The starting design is a 118-residue nanobody (VHH) modelled in complex with a DUF982 domain-containing protein from an unclassified Mesorhizobium. Every structure and outcome described here is computed, and none rests on a measurement.

Target sequence: MALHWFNPPVPVRTERPGIIRNVNNAEKAGEELMKWTKRGPCWDLAVRVCMAVIFDEMGAEEARKAFLAAAKEEGTLLPPNGK

Starting design: QVQLQESGGGLVQAGGSLRLSCTTSGFGDSLWSASWFRQAPGEEREFVGRIILTFGAARYADSVKGRFTISRDNAKNTFYLQMNSLKTEDTAVYYCAALDIEAERDYWGQGTQVTVSS

Here is the predicted structure of the unmutated complex.
Amino acid sequence: MALHWFNPPVPVRTERPGIIRNVNNAEKAGEELMKWTKRGPCWDLAVRVCMAVIFDEMGAEEARKAFLAAAKEEGTLLPPNGK
Amino acid sequence: QVQLQESGGGLVQAGGSLRLSCTTSGFGDSLWSASWFRQAPGEEREFVGRIILTFGAARYADSVKGRFTISRDNAKNTFYLQMNSLKTEDTAVYYCAALDIEAERDYWGQGTQVTVSS
């Protein structure tokens, strides 16, 4: 089975302060999504898109974009400058 | 040691049913999905279905949709493939595969033969 790689990865905060997770594929993105709590419209879309990508129904870039938007919604996305 | 073991294959008449089992061990918390594939002699390995544990969702190949169902017994670390309304075209060696998301690789069982007679 092939993983669905993100390029570039999406950097997110973890539950441990100071530890960054670079989410580099749709499969890991799905795992992260299920930990999150706000679950708004961006989260809902990201779950649907990640599943479609994981089943080879959509391209990995679609999951990366949707996951990035969901990470902003959850407040866990790290900006490019680390702030 | 990571291991997958298929069981439950055998000979069955067309229109019949059979349940395959895939027992997993050694994955800890990193088992992300379980998949079933099949391969008939002289043919390429074909996707049958997959369950994604994180989403609790399953998908199936069009050729088996509505006839085959994947389920999980969490207490036994076992995945099942329930095969109903079997056709002679379903004759193949069936493989269980599992994705370890932390190791970023999959693992495969040895396969179990299913033979559907008319």

Residues are numbered sequentially along each chain, not by an antibody scheme. The binder's CDR2 lies against a largely nonpolar helical surface formed by target Gly30, Met34, Val47, Met51, Ile54 and Phe55. CDR1 reaches target Glu27 and Ile54, while CDR3 covers the target's N-terminal Met1, Leu3 and Trp5 and its charged helical residues Glu27, Lys28 and Glu31. The variants form a ranked series, each compared with the parent, meaning the best design up to that point.

## Trial 1: Ser33Asp/Phe55Ser

Binder Ser33 in CDR1 only grazes target Met1, whereas binder Phe55 in CDR2 rests against target Gly30, Met34, Val47 and Met51. The predicted consequence of Ser33Asp/Phe55Ser for complex formation is a loss, and the starting design remains the parent. The variant has no reliable pose. Serine probably leaves the nonpolar patch uncovered, although the added charge at position 33 may also contribute.

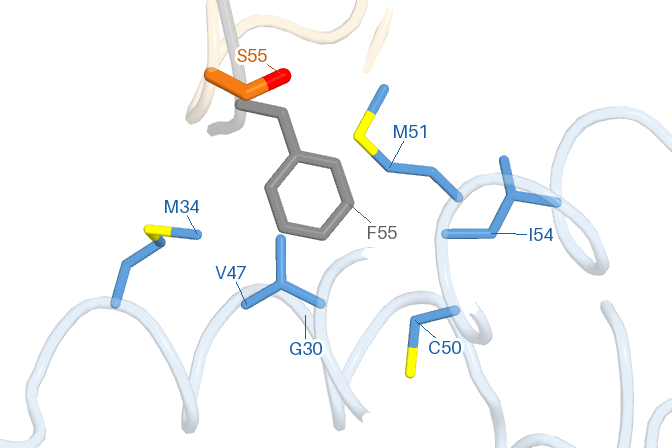
Phe55Ser laid onto the parent's pose near target Gly30, Met34, Val47 and Met51, with the old side chain gray, the new one orange and target residues blue. Throughout, dashed lines are the polar contacts of just the one model drawn; the text goes by what most predictions agree on, which may be fewer bonds.

## Trial 2: Glu104Arg

Glu104 in the binder's CDR3 contacts target Leu3 and Trp5 and forms a salt bridge with target Lys28. The binder carrying Glu104Arg is predicted to underperform the parent and is set aside. Its contacts cannot be assigned with confidence, but reversing the charge plausibly turns attraction to the lysine into repulsion.

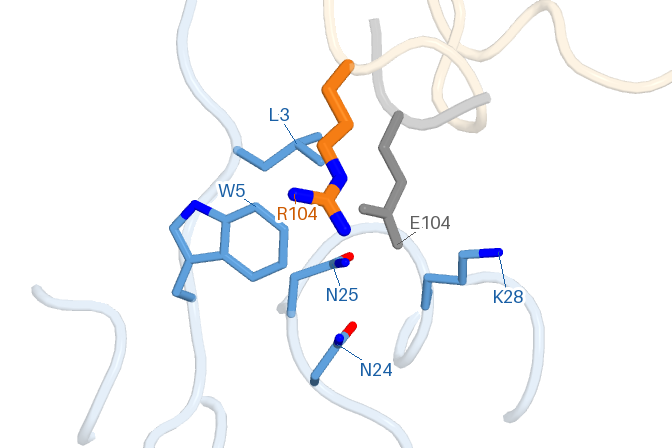
Glu104Arg beside target Leu3, Trp5, Asn24 and Lys28.

## Trial 3: Leu99Met

Binder Leu99, also in CDR3, touches target Leu3. Leu99Met is computed to be neutral for binding, so leucine stays. Methionine keeps that contact and also reaches target Met1 and Glu27. The wider reach brings no evident benefit, perhaps because ordering a more flexible side chain offsets it.

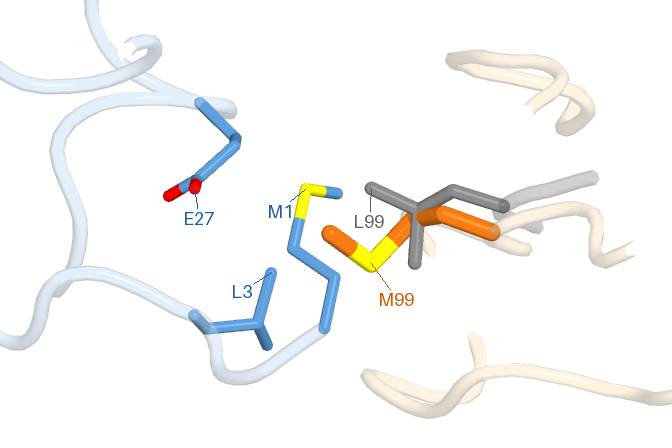
Leu99Met with target Met1, Leu3 and Glu27.

## Trial 4: Phe55Ile/Ile101Tyr

Binder Phe55 covers the patch around target Met34 and Met51, and Ile101 in CDR3 lies along target Glu27, Lys28 and Glu31. Phe55Ile/Ile101Tyr is expected to make the binder less potent than the parent and is dropped. No dependable placement emerges. Branched isoleucine may fit the patch poorly, or tyrosine may crowd the helix; the trial does not separate the two.

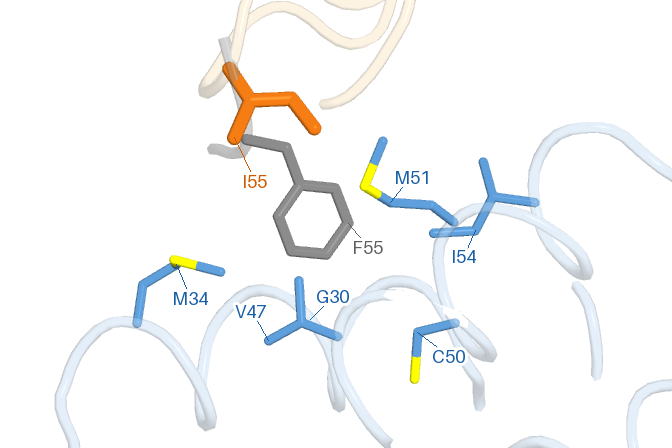
Phe55Ile against target Gly30, Met34, Val47 and Met51.

## Trial 5: Glu104Ile

Glu104Ile substitutes a nonpolar side chain for the binder glutamate that pairs with target Lys28 beside Leu3 and Trp5. Against the parent, the variant is predicted to bind more weakly, and glutamate is retained. The new geometry is uncertain. Since both isoleucine and arginine do worse, the carboxylate itself probably matters, beyond any repulsion that arginine introduces.

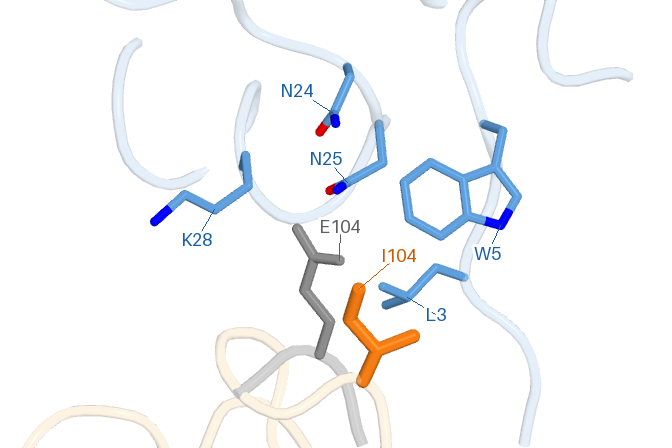
Glu104Ile near target Leu3, Trp5 and Lys28.

## Trial 6: Arg59Phe/Asp106Ser

Binder Arg59 in CDR2 leans on target Phe55, and Asp106 in CDR3 touches target Met1 and hydrogen-bonds to its backbone. With Arg59Phe/Asp106Ser, modelled affinity slips, and neither mutation is kept. The complex is too uncertain to read. Serine may hold the target's N-terminus less well than aspartate does, or position 59 may need its long, positive side chain.

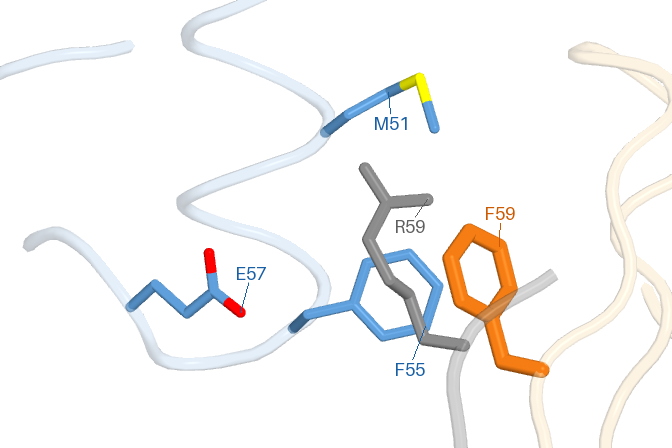
Arg59Phe alongside target Met51, Phe55 and Glu57.

## Trial 7: Ser35Arg/Phe55Lys

Binder Ser35 in CDR1 makes marginal contact with target Met1, while binder Phe55 sits on target Gly30, Met34, Val47 and Met51. The computed effect of Ser35Arg/Phe55Lys on complex formation is unfavorable, leaving the parent unchanged. No trustworthy pose results. Placing lysine's charge on a nonpolar surface is probably costly, and arginine may also be too large for position 35.

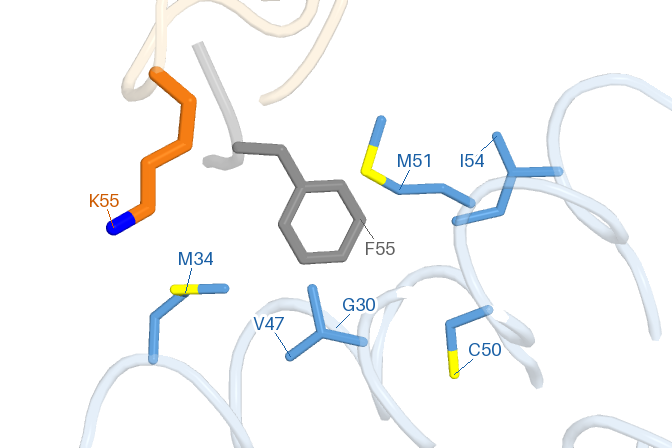
Phe55Lys laid onto the parent's pose, with target Gly30, Met34, Val47 and Met51.

## Trial 8: Thr54Ile

Thr54 in the binder's CDR2 touches target Met34. The binder carrying Thr54Ile is predicted to outperform the parent and takes its place. The isoleucine keeps the contact with target Met34 and extends to Gly30. It preserves threonine's branched shape while exchanging the hydroxyl for hydrocarbon, which likely suits a methionine neighbor and the open helix surface at a glycine.

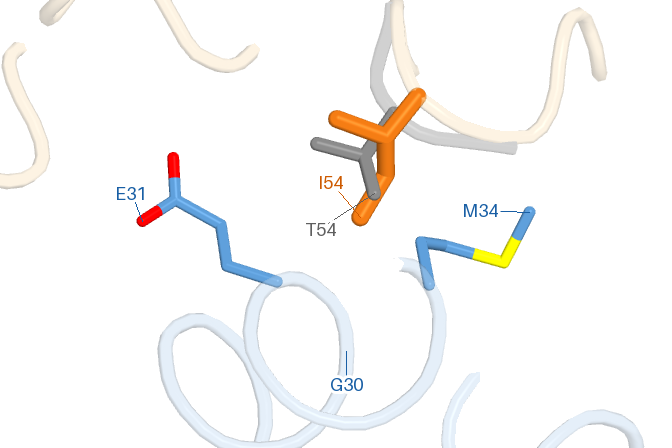
Thr54Ile with target Gly30, Glu31 and Met34.

## Trial 9: Phe55Met

In the new parent, binder Phe55 contacts target Met34, Val47 and Met51. Phe55Met is predicted to be of little consequence for binding and is not adopted. Methionine meets target Gly30, Met34 and Met51. Binder Ile52 and Ala57 also reach target Met51, while binder Trp32 leaves target Glu31. A flexible nonpolar chain can apparently stand in for the ring.

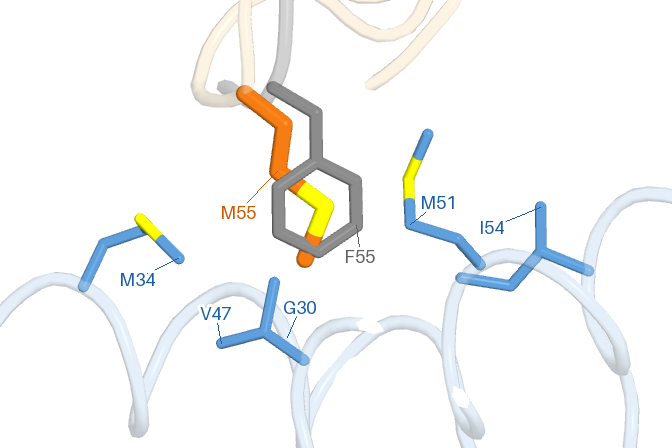
Phe55Met among target Gly30, Met34, Val47 and Met51.

## Trial 10: Arg59Lys

Binder Arg59 rests on target Phe55 and, in this parent, forms a salt bridge with target Glu57. Arg59Lys is expected to leave the binder about equally potent, so arginine stays. Lysine keeps both interactions and hydrogen-bonds to the backbone of target Phe55, a residue that binder Ala57 now touches too. Either long, positive side chain seems to serve.

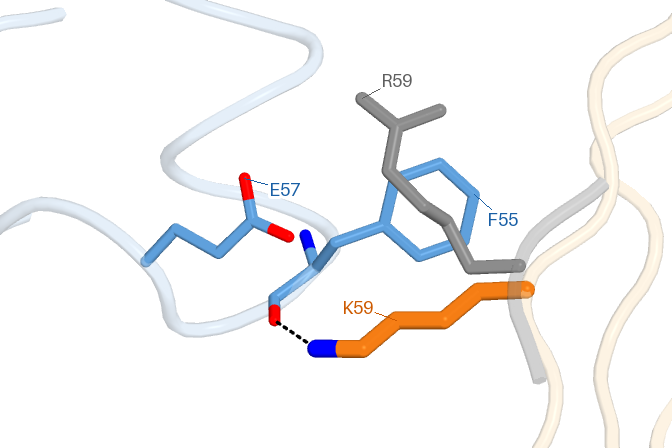
Arg59Lys next to target Phe55 and Glu57.

## Trial 11: Ile52Phe

Binder Ile52 in CDR2 lies against target Ile54 and Phe55. Compared with the parent, the Ile52Phe variant is modelled as binding more weakly and is discarded. It cannot be positioned reliably. Both side chains are nonpolar, so size or shape is the likelier cause, with the rigid ring perhaps exceeding the available room.

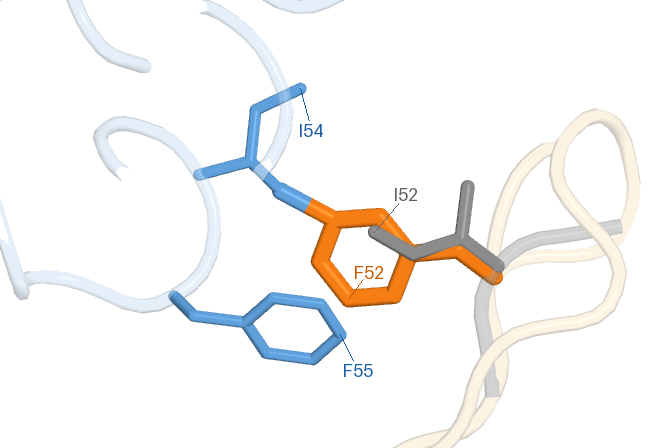
Ile52Phe facing target Ile54 and Phe55.

## Trial 12: Ser33Thr/Ile101Met

Binder Ser33 brushes target Met1, and binder Ile101 spans target Glu27, Lys28 and Glu31. With Ser33Thr/Ile101Met, predicted affinity is roughly preserved, and the parent stands. Threonine only skims target Met1 and Ile54, and methionine retains just target Lys28. Elsewhere, binder Arg50 pairs with target Asp56, binder Ile52 and Ala57 gain contacts, and binder Glu102 no longer sits near the like-charged target Glu31. These shifts may cancel out.

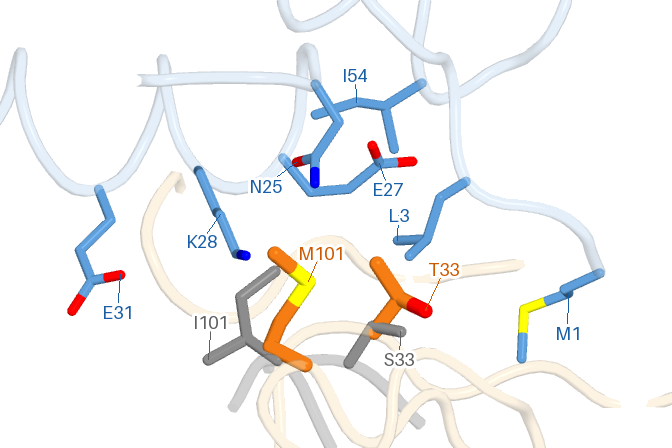
Ser33Thr and Ile101Met with target Met1, Glu27, Lys28, Glu31 and Ile54.

## Trial 13: Arg50Tyr

Arg50 in the binder's CDR2 contacts target Met1 and Phe55. Arg50Tyr makes no appreciable difference to predicted complex formation and is not carried forward. Tyrosine keeps target Phe55 but trades Met1 for Ile54. Binder Phe55 gains target Gly30 and binder Ala57 gains target Met51 and Phe55, while binder Trp32 loses target Glu31. Position 50 appears not to require a charge.

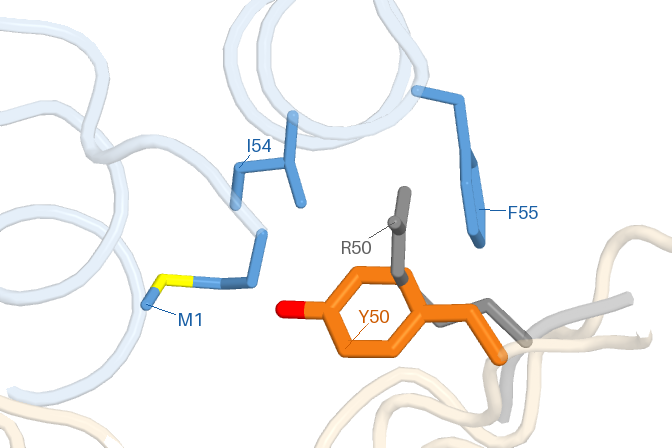
Arg50Tyr near target Met1, Ile54 and Phe55.

## Trial 14: Arg59Glu

Arg59Glu reverses the charge of the binder residue that lies on target Phe55 and pairs with target Glu57. This binder is predicted to underperform the parent, which is retained. No clear pose is available, but two neighboring carboxylates would likely repel. Together with the tolerance for lysine, this points to a preference for positive charge at position 59.

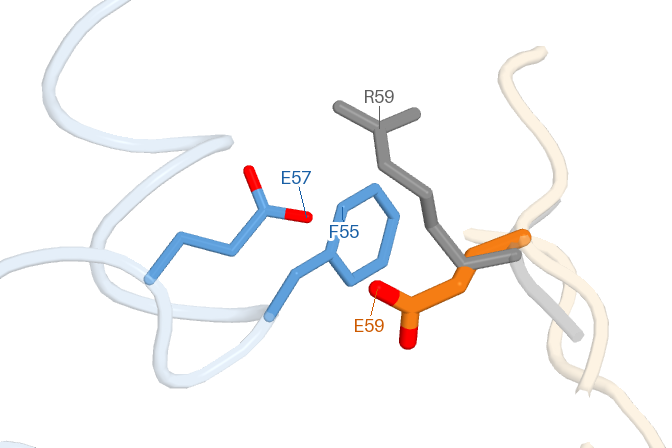
Arg59Glu beside target Phe55 and Glu57.

## Trial 15: Arg50Asn/Ala97Lys

Binder Arg50 touches target Met1 and Phe55, whereas Ala97 in CDR3 has no consistent target contact. Arg50Asn/Ala97Lys is a predicted loss for binding and is left behind. The variant's placement is unresolved. Asparagine may be too short to cover the surface that arginine or tyrosine reaches, and lysine could separately disturb the base of CDR3.

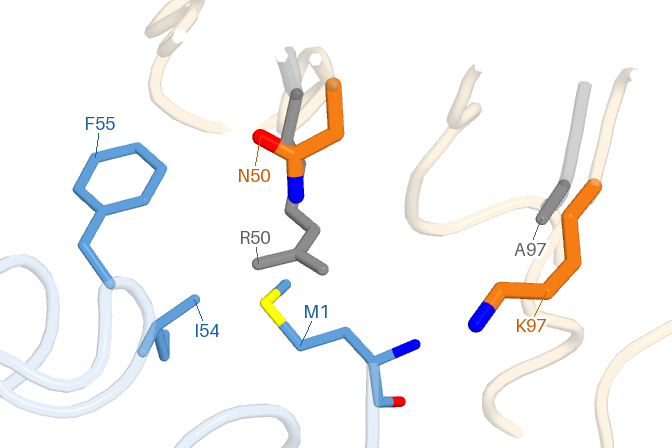
Arg50Asn and Ala97Lys with target Met1, Ile54 and Phe55.

## Trial 16: Ile52Glu/Phe55Tyr

Binder Ile52 contacts target Ile54 and Phe55, and binder Phe55 contacts target Met34, Val47 and Met51. Ile52Glu/Phe55Tyr is expected to make the binder far less potent, and the parent is kept. No credible pose shows why. Both mutations bring polar groups to nonpolar surfaces, so the cost of stripping water from the carboxylate, the hydroxyl or both is a likely cause.

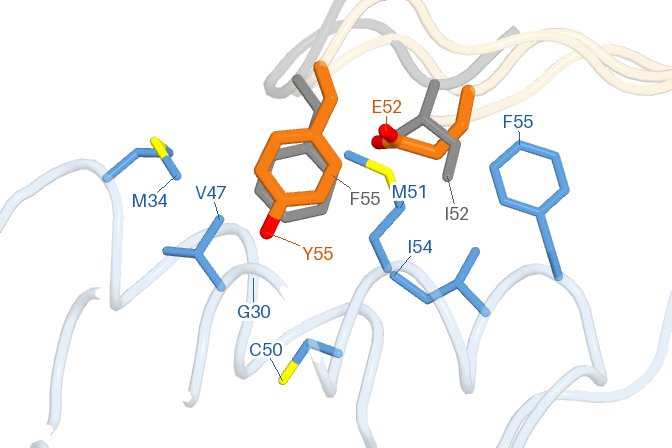
Ile52Glu and Phe55Tyr against target Met34, Val47, Met51, Ile54 and Phe55.

## Trial 17: Trp32Gly/Phe55Asn

Binder Trp32 in CDR1 lies against target Glu27, Glu31 and Ile54 and hydrogen-bonds to the Glu27 backbone. Binder Phe55 covers target Met34, Val47 and Met51. Relative to the parent, Trp32Gly/Phe55Asn is predicted to bind more weakly and is not retained. Its contacts remain undetermined. Removing two aromatic side chains probably sacrifices nonpolar packing, though the share of each is unknown.

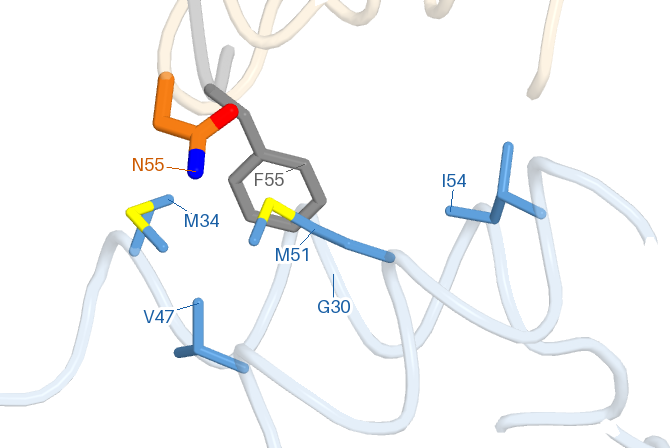
Phe55Asn near target Gly30, Met34, Val47 and Met51.

## Trial 18: Trp32Phe

Trp32Phe replaces the binder tryptophan that contacts target Glu27, Glu31 and Ile54 and hydrogen-bonds to the Glu27 backbone. Predicted affinity climbs sharply, and the variant becomes the parent. Phenylalanine touches the same residues without the hydrogen bond. Binder Arg50 gains a salt bridge with target Asp56, and binder Ala57 reaches target Met51 and Phe55. The smaller ring may let the surfaces settle together more closely. However, those added contacts also occur in neutral variants, so they do not by themselves explain the size of the gain.

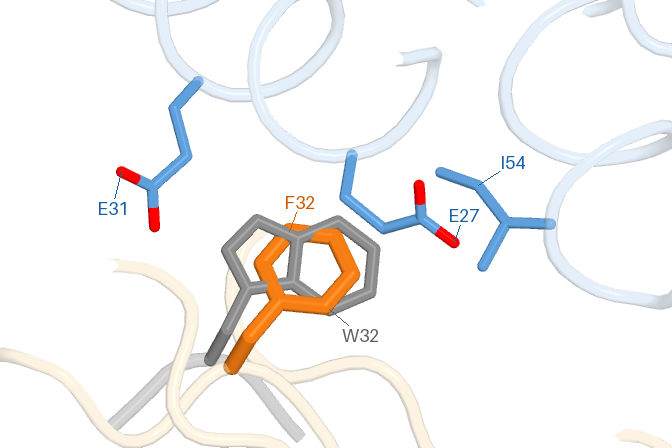
Trp32Phe with target Glu27, Glu31 and Ile54.

## Trial 19: Arg50Trp/Ile52Val

Binder Arg50 now touches target Met1 and Phe55, hydrogen-bonds to the backbone of target Ile54 and pairs with target Asp56. Binder Ile52 contacts target Ile54 and Phe55. The predicted consequence of Arg50Trp/Ile52Val for complex formation is a gain, and both mutations are kept.

Tryptophan gives up the polar interactions and spans target Met1, Ile54 and Phe55, while valine touches only target Phe55. Binder Phe47 reaches target Met1, binder Phe55 exchanges target Val47 for Ile54, and binder Glu102 forms a salt bridge with target Arg21. Binder Ala57 and Asp106 lose their packing against target Met51 and Met1, respectively. The smaller valine may make room for the broad indole ring, but neither mutation is tested alone.

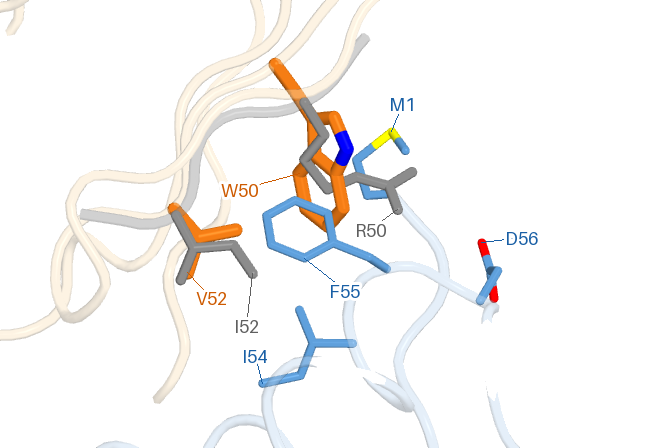
Arg50Trp and Ile52Val beside target Met1, Ile54, Phe55 and Asp56.

## The final design

The best design of the series carries Trp32Phe/Arg50Trp/Ile52Val/Thr54Ile. It is predicted to bind far better than the starting design, and its interface is modelled with confidence.

Final sequence: QVQLQESGGGLVQAGGSLRLSCTTSGFGDSLFSASWFRQAPGEEREFVGWIVLIFGAARYADSVKGRFTISRDNAKNTFYLQMNSLKTEDTAVYYCAALDIEAERDYWGQGTQVTVSS

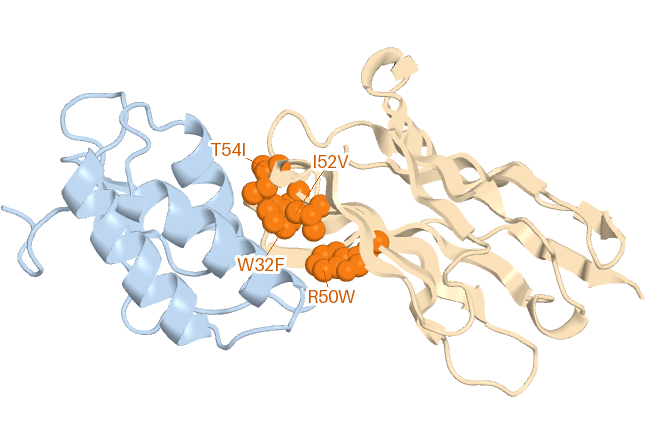
The whole final complex, with the target pale blue, the binder pale orange and the side chains that differ from the start as orange spheres.

## What the target wants from a binder

The predictions favor closely fitted nonpolar side chains over the target's helices. Phenylalanine is preferred to tryptophan at binder position 32, and isoleucine to threonine at position 54, beside target Gly30 and Met34. Binder position 55 accepts phenylalanine or methionine against target Met34 and Met51. Binder Trp50 and Val52 are favored as a pair over target Met1, Ile54 and Phe55, with binder Ser35, Phe37 and Phe47 also surrounding that Met1.

Around this core, the predictions favor complementary charges: glutamate at binder position 104 for target Lys28, and arginine or lysine at position 59 for target Glu57. The final model also links binder Glu102 to target Arg21 and binder Asp106 to the target Met1 backbone, although no trial isolates either interaction. Binder positions 99 and 101 appear to tolerate methionine.

The clearest changes to avoid in the binder are removing the carboxylate at 104, placing a negative charge at 59 and putting phenylalanine at 52. Serine, isoleucine, lysine, tyrosine and asparagine at 55, glutamate at 52, asparagine at 50 and glycine at 32 all occur in variants with weaker predicted binding, but always with a second mutation, so the case against each is less certain.